# Nanobody substitutions against Okubovirus Gp34.63

The target was Gp34.63 from Okubovirus.

Target sequence: MTKHLSNPRLTTADNLRAGELIEFRNGYKEKRGFLWRKKKVVKRSLYRVENIKKEYRSPTVRIHLEDYQTGEQRVVTLACEREMYAFVMEEY

Starting nanobody, numbered sequentially: QVQLVETGGGLVQPGGSLRLSCTASGYTFDDYIDNWVRQAPGKGLEWLSGIEVNSGYIYYVDSVKGRFTISRDNAKNTLYLQMNSLQPDDTAVYFCARIVNGFGSRPARDYWGQGTQVTVSS

Backbone model:
Amino acid sequence: MTKHLSNPRLTTADNLRAGELIEFRNGYKEKRGFLWRKKKVVKRSLYRVENIKKEYRSPTVRIHLEDYQTGEQRVVTLACEREMYAFVMEEY
Amino acid sequence: QVQLVETGGGLVQPGGSLRLSCTASGYTFDDYIDNWVRQAPGKGLEWLSGIEVNSGYIYYVDSVKGRFTISRDNAKNTLYLQMNSLQPDDTAVYFCARIVNGFGSRPARDYWGQGTQVTVSS
Repeated sequence: MTKHLSNPRLTTADNLRAGELIEFRNGYKEKRGFLWRKKKVVKRSLYRVENIKKEYRSPTVRIHLEDYQTGEQRVVTLACEREMYAFVMEEY
Repeated sequence: QVQLVETGGGLVQPGGSLRLSCTASGYTFDDYIDNWVRQAPGKGLEWLSGIEVNSGYIYYVDSVKGRFTISRDNAKNTLYLQMNSLQPDDTAVYFCARIVNGFGSRPARDYWGQGTQVTVSS
């Protein structure tokens, strides 16, 4: 059984749906090059959206995420109108 | 544990300006969104603006867009709100709120300052 990511759906944080996948930073800091050319590298992971809770009192949304590879849980708060790409996992 | 302290409030005339500061101390989290929130007398909370620490993404609500500017000084762990063209209906207690994203077994947490009074009156 083979799995692949769908074509991306451009959306906003408050329009994400449970079960969709998004790329999001999980941590970082890699040294790239020598000291005077050091470059900050941000690691990004694929996360499954588990729950989305819009805050009625603010223009932010609280999103429960699970790392697709490791199962590690996260809760992030994003501006409702922040644009992002959402994917679904498809099987053949 | 994070403590947030707002400063910079005061009395100004209509059309005036103020700059609010919010200095964070204690544990330094690496993933959060900082917000300015106000409460006018007898009213509920109004979330005005926020900035995501890592992406730098900024939001404003329409009522302050173009008049208020949010910014951060990461070295000082300080959040700012530059407020211009102030009007009497901007009178409120202004709070900073840090919403820290959860990661692994660490739960998400919200932290609030004590607030600073802004009064706009002739």

All structures and effects on binding were computed rather than measured.

## Asp31Glu, Tyr57Trp and Gly104Glu

The first candidate combined Asp31Glu in CDR1, Tyr57Trp in CDR2 and Gly104Glu in CDR3, and was predicted to be deleterious. In the starting design, Asp31 formed a salt bridge with target Arg74, Tyr57 lay against target Ala79 and Arg82, and Gly104 shared a backbone hydrogen bond with target Gln73. All three residues grew larger, but the variant could not be placed reliably on the target, and no single substitution could be blamed. The starting design remained the incumbent.

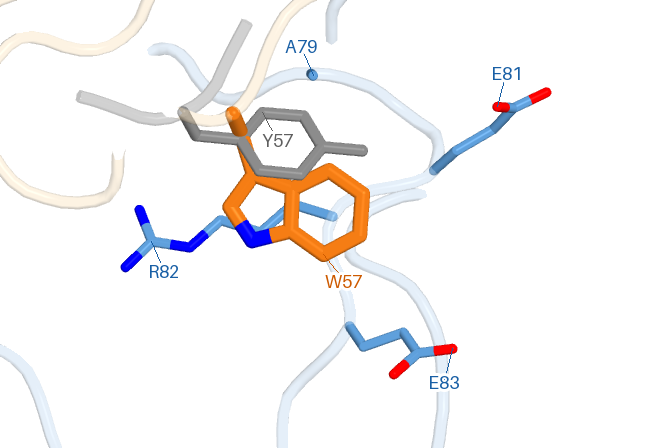
Tyr57Trp is shown with the old side chain in gray, the new one in orange, and target Ala79, Glu81, Arg82 and Glu83 in blue. Dashes in these pictures mark polar contacts in a single prediction; only those that persist from model to model count as bonds in the text.

## Glu52Tyr

Glu52Tyr, in CDR2, was predicted to be deleterious and was dropped. The glutamate had formed a salt bridge with target Arg82 and a hydrogen bond to the backbone of target Ala79. The tyrosine variant had no dependable binding geometry, plausibly because a neutral ring could not replace the charge pairing.

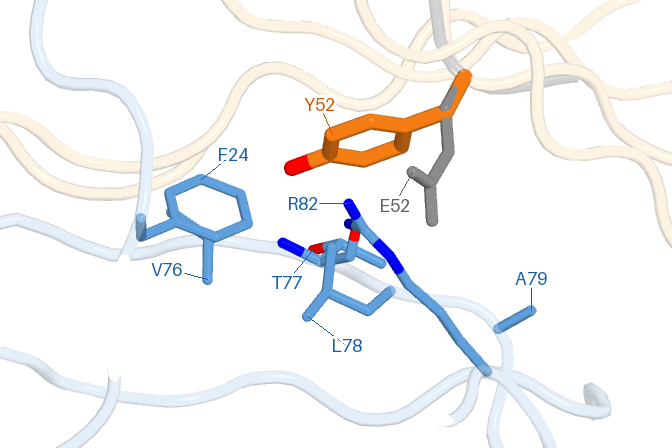
Glu52Tyr is overlaid on the incumbent's pose near target Thr77, Leu78, Ala79 and Arg82.

## Ile33Leu

The CDR1 substitution Ile33Leu was predicted to be strongly beneficial, and this candidate became the incumbent. Both side chains rested against target Thr77, so the contacts alone did not explain the gain. Leucine is the same size as isoleucine but branches one carbon farther from the backbone, which may have let it fit the threonine more comfortably.

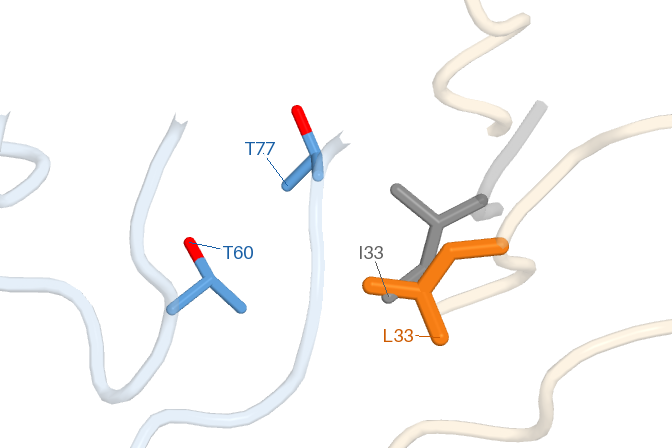
Ile33Leu is shown beside target Thr60 and Thr77.

## Gly102Gln

For Gly102Gln in CDR3, the prediction was strongly deleterious. Gly102 had made a backbone-to-backbone hydrogen bond with Val75, in a strand of the target, and the variant gave no trustworthy complex. Glutamine can make the same bond in principle, so the likely difficulty was the room its side chain needed or the loss of glycine's conformational freedom.

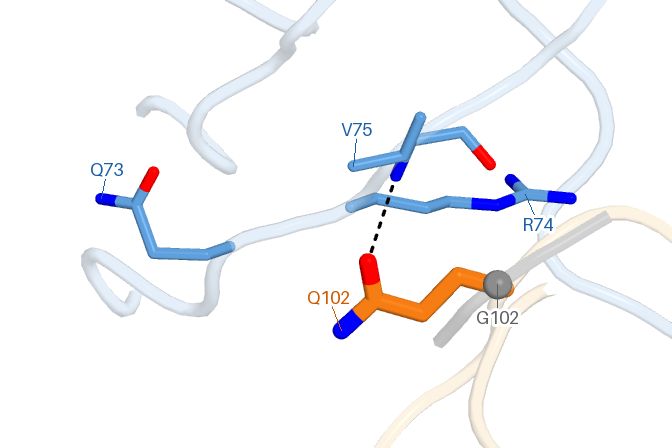
Gly102Gln appears alongside target Gln73, Arg74 and Val75.

## Leu33His

Leu33His, in CDR1, was predicted to be strongly deleterious, so leucine stayed. It had supplied a nonpolar contact with target Thr77, whereas the histidine variant had no well-defined placement. A flat, polar ring was probably a poor substitute for a branched aliphatic side chain here.

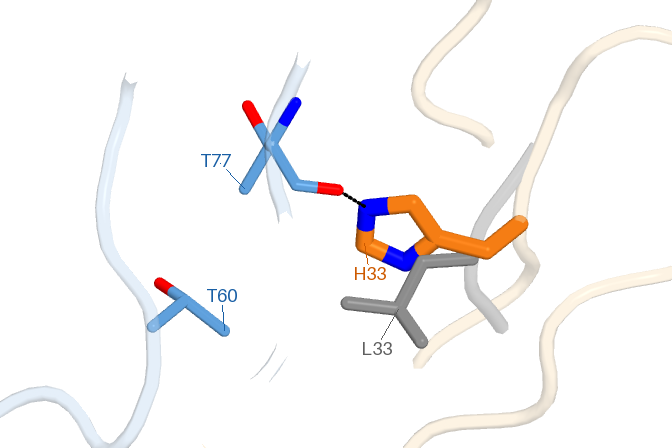
Leu33His is drawn with target Thr60 and Thr77.

## Asp30Ser, Asn35Tyr and Tyr59Val

Together, Asp30Ser and Asn35Tyr in CDR1 and Tyr59Val in CDR2 were predicted to be strongly deleterious. In the incumbent, Asp30 formed a salt bridge with target Lys29, Asn35 grazed target Thr60, and Tyr59 covered target Pro59, Thr60 and Ala79. The candidate removed a charge, added one ring and took away another. With no reliable model of the complex, these effects could not be separated.

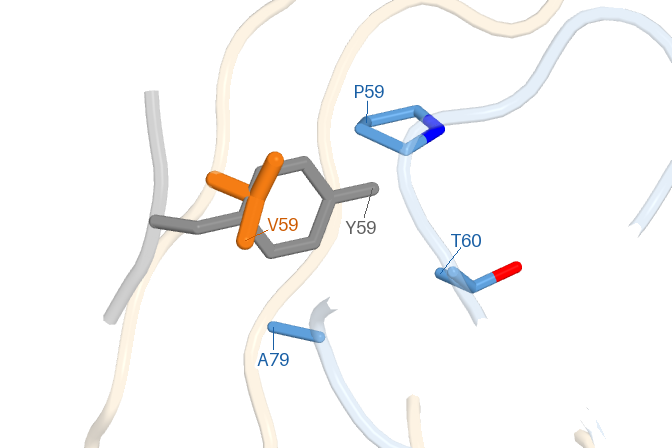
Tyr59Val is shown against target Pro59, Thr60 and Ala79.

## Asn101Ile

In CDR3, Asn101Ile was predicted to be strongly deleterious. Asn101 had sat against target Val76 while hydrogen bonding to the backbone of target Thr77. Isoleucine offers nonpolar surface but no amide, and the variant's position on the target was uncertain. This suggested that the polar bond mattered more than added hydrophobicity, although the branched shape may also have interfered.

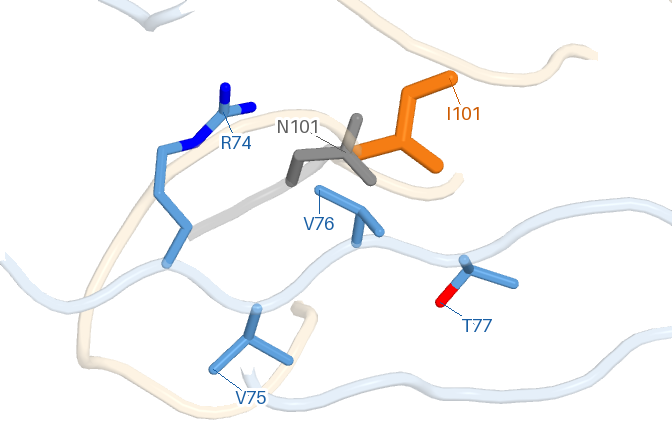
Asn101Ile is superimposed on the incumbent's pose beside target Arg74, Val75, Val76 and Thr77.

## Tyr59Lys

The candidate carrying Tyr59Lys in CDR2 was predicted to be strongly deleterious and yielded no credible bound arrangement. Tyrosine had presented a broad face to target Pro59, Thr60 and Ala79. A flexible, charged lysine was presumably less able to cover this uncharged patch.

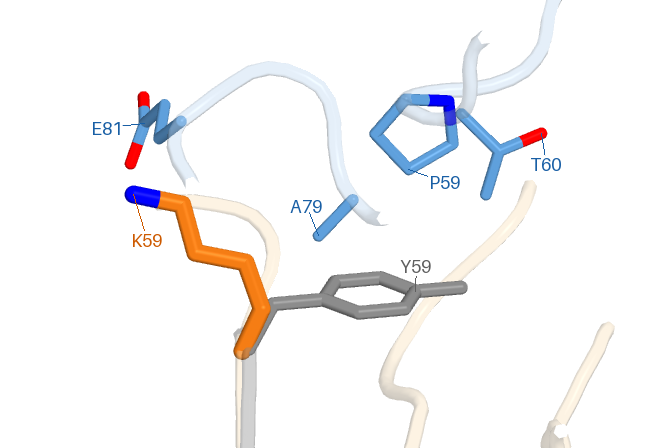
Tyr59Lys is laid onto the incumbent's pose with target Pro59, Thr60, Ala79 and Glu81.

## Tyr57Leu

Tyr57Leu, in CDR2, had a strongly deleterious predicted effect. The tyrosine had contacted target Ala79 and Arg82, but the leucine variant was too uncertain for contacts to be assigned. Aromatic rings can lie flat against an arginine's guanidinium group, and hydrophobicity alone apparently did not replace what tyrosine offered.

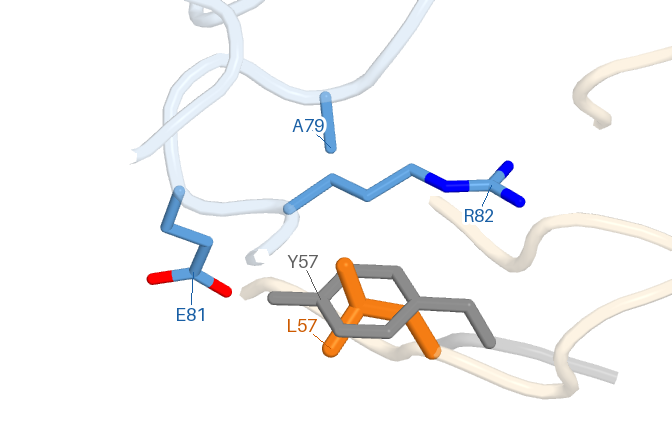
Tyr57Leu is shown near target Ala79, Glu81 and Arg82.

## Gly102Tyr

Placing a ring in CDR3 through Gly102Tyr was predicted to be strongly deleterious. No reliable complex emerged to show whether the backbone bond to target Val75 survived. Glutamine and tyrosine had now fared alike despite their different shapes, which pointed to a need for glycine's small size or flexibility.

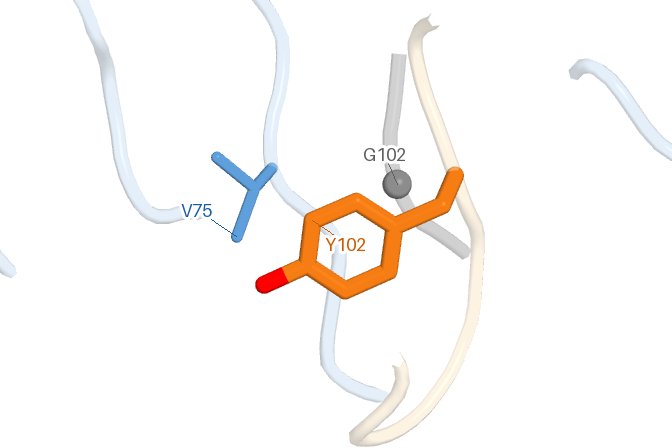
Gly102Tyr is drawn next to target Val75.

## Gly104Phe

Gly104Phe, two residues along CDR3, was predicted to be strongly deleterious. Gly104 had paired its backbone with that of target Gln73, and the variant lacked a convincing placement. A bulky side chain may have kept the loop from approaching the strand. The earlier candidate containing Gly104Glu fitted this reading, although it had not isolated the position.

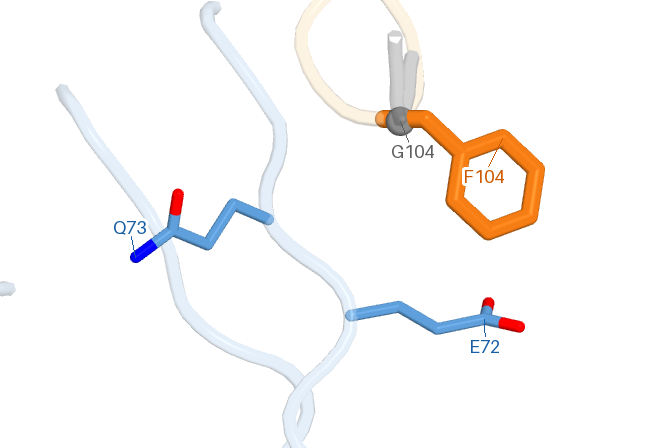
Gly104Phe appears with target Glu72 and Gln73.

## Tyr57Glu

With Tyr57Glu in CDR2, the predicted effect was strongly deleterious. Glutamate could in principle pair with target Arg82, but it removed the ring that had rested on that residue and target Ala79, and the binding geometry was left unresolved. Taken with the leucine result and the combination containing tryptophan, this suggested a preference for tyrosine itself.

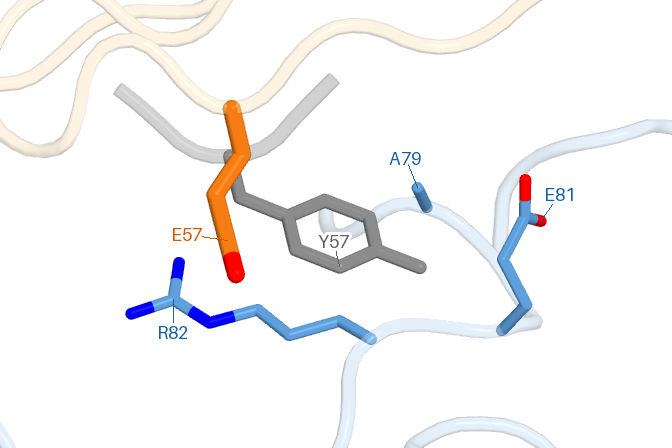
Tyr57Glu is shown beside target Ala79, Glu81 and Arg82.

## Ser55Glu

Ser55Glu, in CDR2, was predicted to be beneficial and joined Leu33 in a new incumbent. Serine had only brushed target Arg82, whereas glutamate formed salt bridges with target Arg44 and Arg82. Its reach and negative charge probably accounted for the gain. Unlike Tyr57Glu, it brought an acid to this basic patch without giving up a substantial contact.

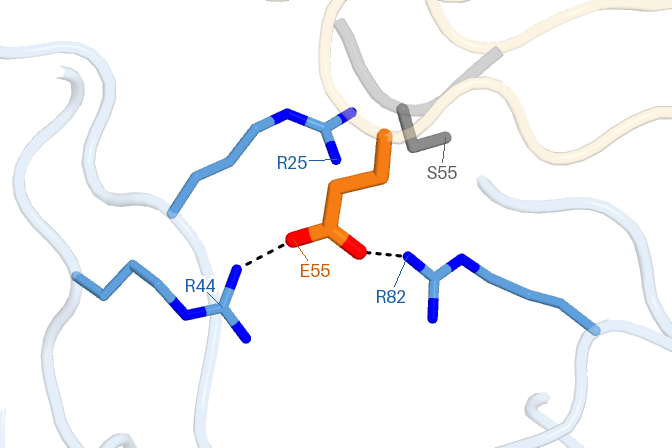
Ser55Glu is drawn among target Arg25, Arg44 and Arg82.

## Leu33Tyr

The CDR1 substitution Leu33Tyr was predicted to be strongly deleterious. Tyrosine kept the contact with target Thr77 and added one with target Thr60, so touching more of the target did not make a better design. The ring may have been too large or too polar for the site, though the contacts did not establish a cause.

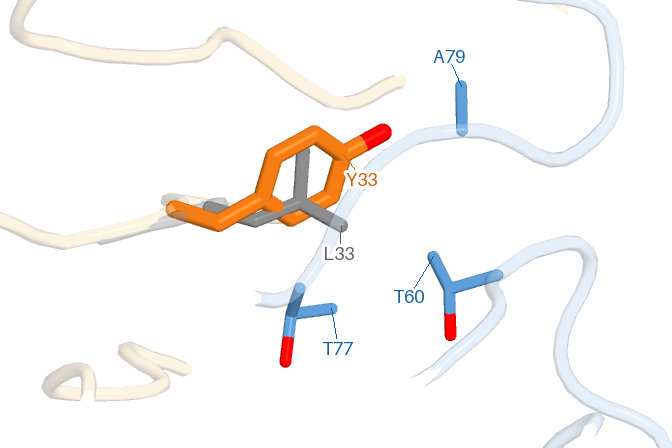
Leu33Tyr is shown with target Thr60, Thr77 and Ala79.

## Thr28Asp

Thr28Asp, in CDR1, was predicted to be neutral, and the incumbent was unchanged. Neither residue made a persistent contact with the target. An extra negative charge seemed to offer little without a basic partner to engage.

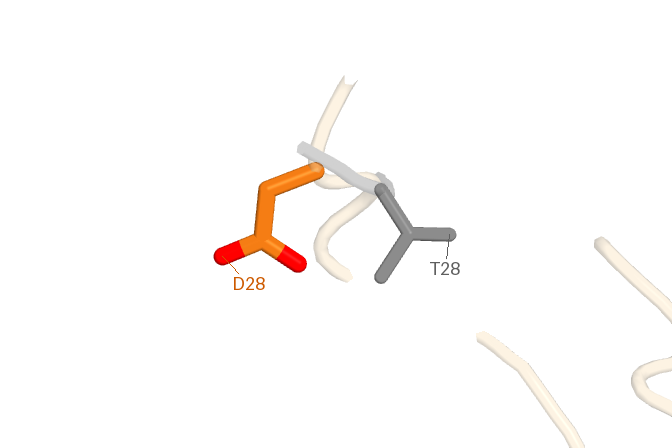
Thr28Asp is shown with no target residue near enough to be drawn.

## Leu33Gln

The prediction for Leu33Gln in CDR1 was strongly deleterious. Leucine's packing against target Thr77 gave way to glancing contacts with target Thr60, Thr77, Leu78 and Ala79. With histidine, tyrosine, glutamine and isoleucine all well behind leucine, the position appeared to require both aliphatic character and a particular shape.

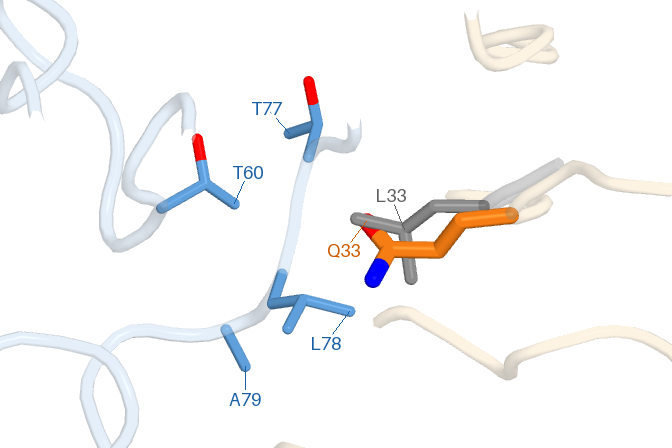
Leu33Gln appears near target Thr60, Thr77, Leu78 and Ala79.

## Thr28Asp, Asn54Ile and Phe103Trp

Combining Thr28Asp in CDR1, Asn54Ile in CDR2 and Phe103Trp in CDR3 was predicted to be beneficial, and all three passed into the incumbent. Asn54 had contacted target Arg25; isoleucine kept that contact and also reached target Tyr28 and Val42, both suitable partners for a nonpolar side chain. Phe103 had lain against target Tyr28, Glu72 and Arg74, while the larger tryptophan met target Asn26, Gly27 and Arg74.

Asp28 still had no lasting contact and had been neutral alone. The gain therefore probably came from Ile54, Trp103 or both, but neither was tested separately.

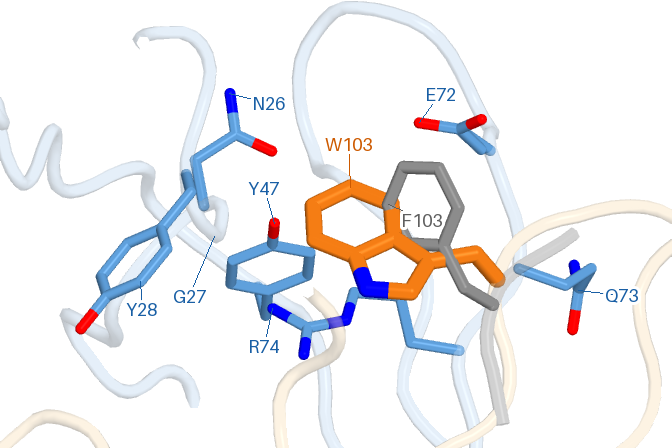
Phe103Trp is shown with surrounding target residues including Asn26, Gly27, Tyr28, Glu72 and Arg74.

## Asn35Leu

Asn35Leu, in CDR1, was predicted to be strongly deleterious and was not kept. Asparagine had made only marginal contact with target Thr60, and leucine had no stable partner, but the interface shifted elsewhere. Binder Phe29 and Asp30 gained contacts with target Tyr28, and Asp30 hydrogen bonded to the backbone of target Lys29. Meanwhile, binder Asp31 and Glu52 lost their salt bridges to target Arg25. Asn35 may thus have helped position the loops that carried those acids.

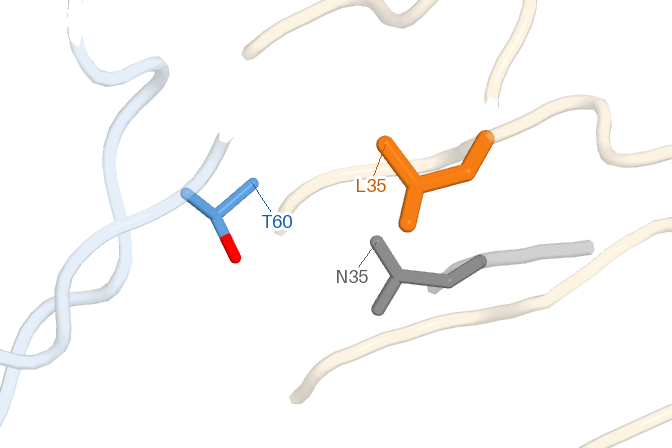
Asn35Leu is drawn beside target Thr60.

## Glu52Trp, Tyr57Glu and Trp103Asp

A candidate with Glu52Trp and Tyr57Glu in CDR2 and Trp103Asp in CDR3 was predicted to be strongly deleterious. It removed the acid that bridged target Arg25 and Arg82, the ring against target Arg82, and the indole against target Asn26, Gly27 and Arg74. No dependable complex resulted. Tyr57Glu had been strongly deleterious alone and might have been enough, but the separate contributions here were unknown.

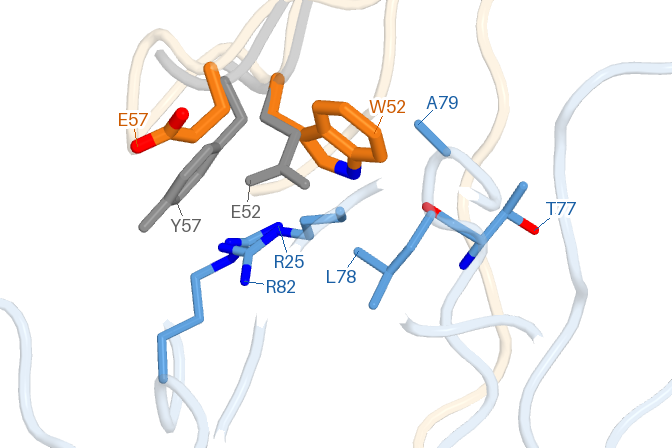
Glu52Trp and Tyr57Glu are overlaid on the incumbent's pose near target Arg25, Thr77, Ala79 and Arg82.

## The resulting design

The best design carried Thr28Asp, Ile33Leu, Asn54Ile, Ser55Glu and Phe103Trp. It was predicted to be far better than the starting nanobody, and its interface was modelled with confidence.

Final sequence: QVQLVETGGGLVQPGGSLRLSCTASGYDFDDYLDNWVRQAPGKGLEWLSGIEVIEGYIYYVDSVKGRFTISRDNAKNTLYLQMNSLQPDDTAVYFCARIVNGWGSRPARDYWGQGTQVTVSS

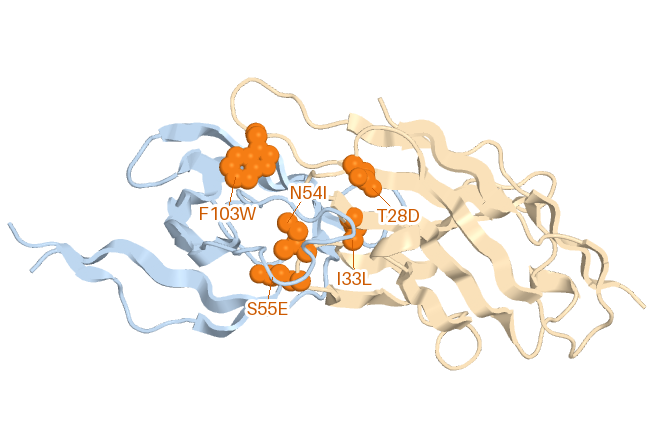
The whole final complex is shown with the target in pale blue, the binder in pale orange, and side chains that differ from the start as orange spheres.

## What the predictions favored

The predictions favored acidic side chains placed within reach of the target's arginines. In the final model, binder Asp31 paired with target Arg25 and Arg74, binder Glu52 with target Arg25 and Arg82, and binder Glu55 with target Arg25, Arg44 and Arg82. Binder Asp110, which was never varied, paired with target Arg62. Added charge helped at binder position 55, made no difference at 28 and was costly at 57.

Along the target strand from Gln73 to Thr77, the preference was for close hydrogen bonding to the backbone by binder Asn101, Gly102 and Gly104. Packing elsewhere appeared to depend on shape: the binder did best with Leu33 against target Thr77, Tyr57 against target Arg82, and Tyr59 over target Pro59, Thr60 and Ala79. Nonpolar Ile54 and aromatic Trp103 were favored as part of a combination. Binder Trp47, Val61, Ile99 and Ala108 also supplied packing but went untested.

The predictions argued against enlarging binder Gly102 or Gly104, replacing Tyr57 or Tyr59, giving up the acid at 52 or the amide at 101, and putting polar or aromatic residues at 33. They also favored keeping Asn35, which seemed to support the interface despite making little direct contact.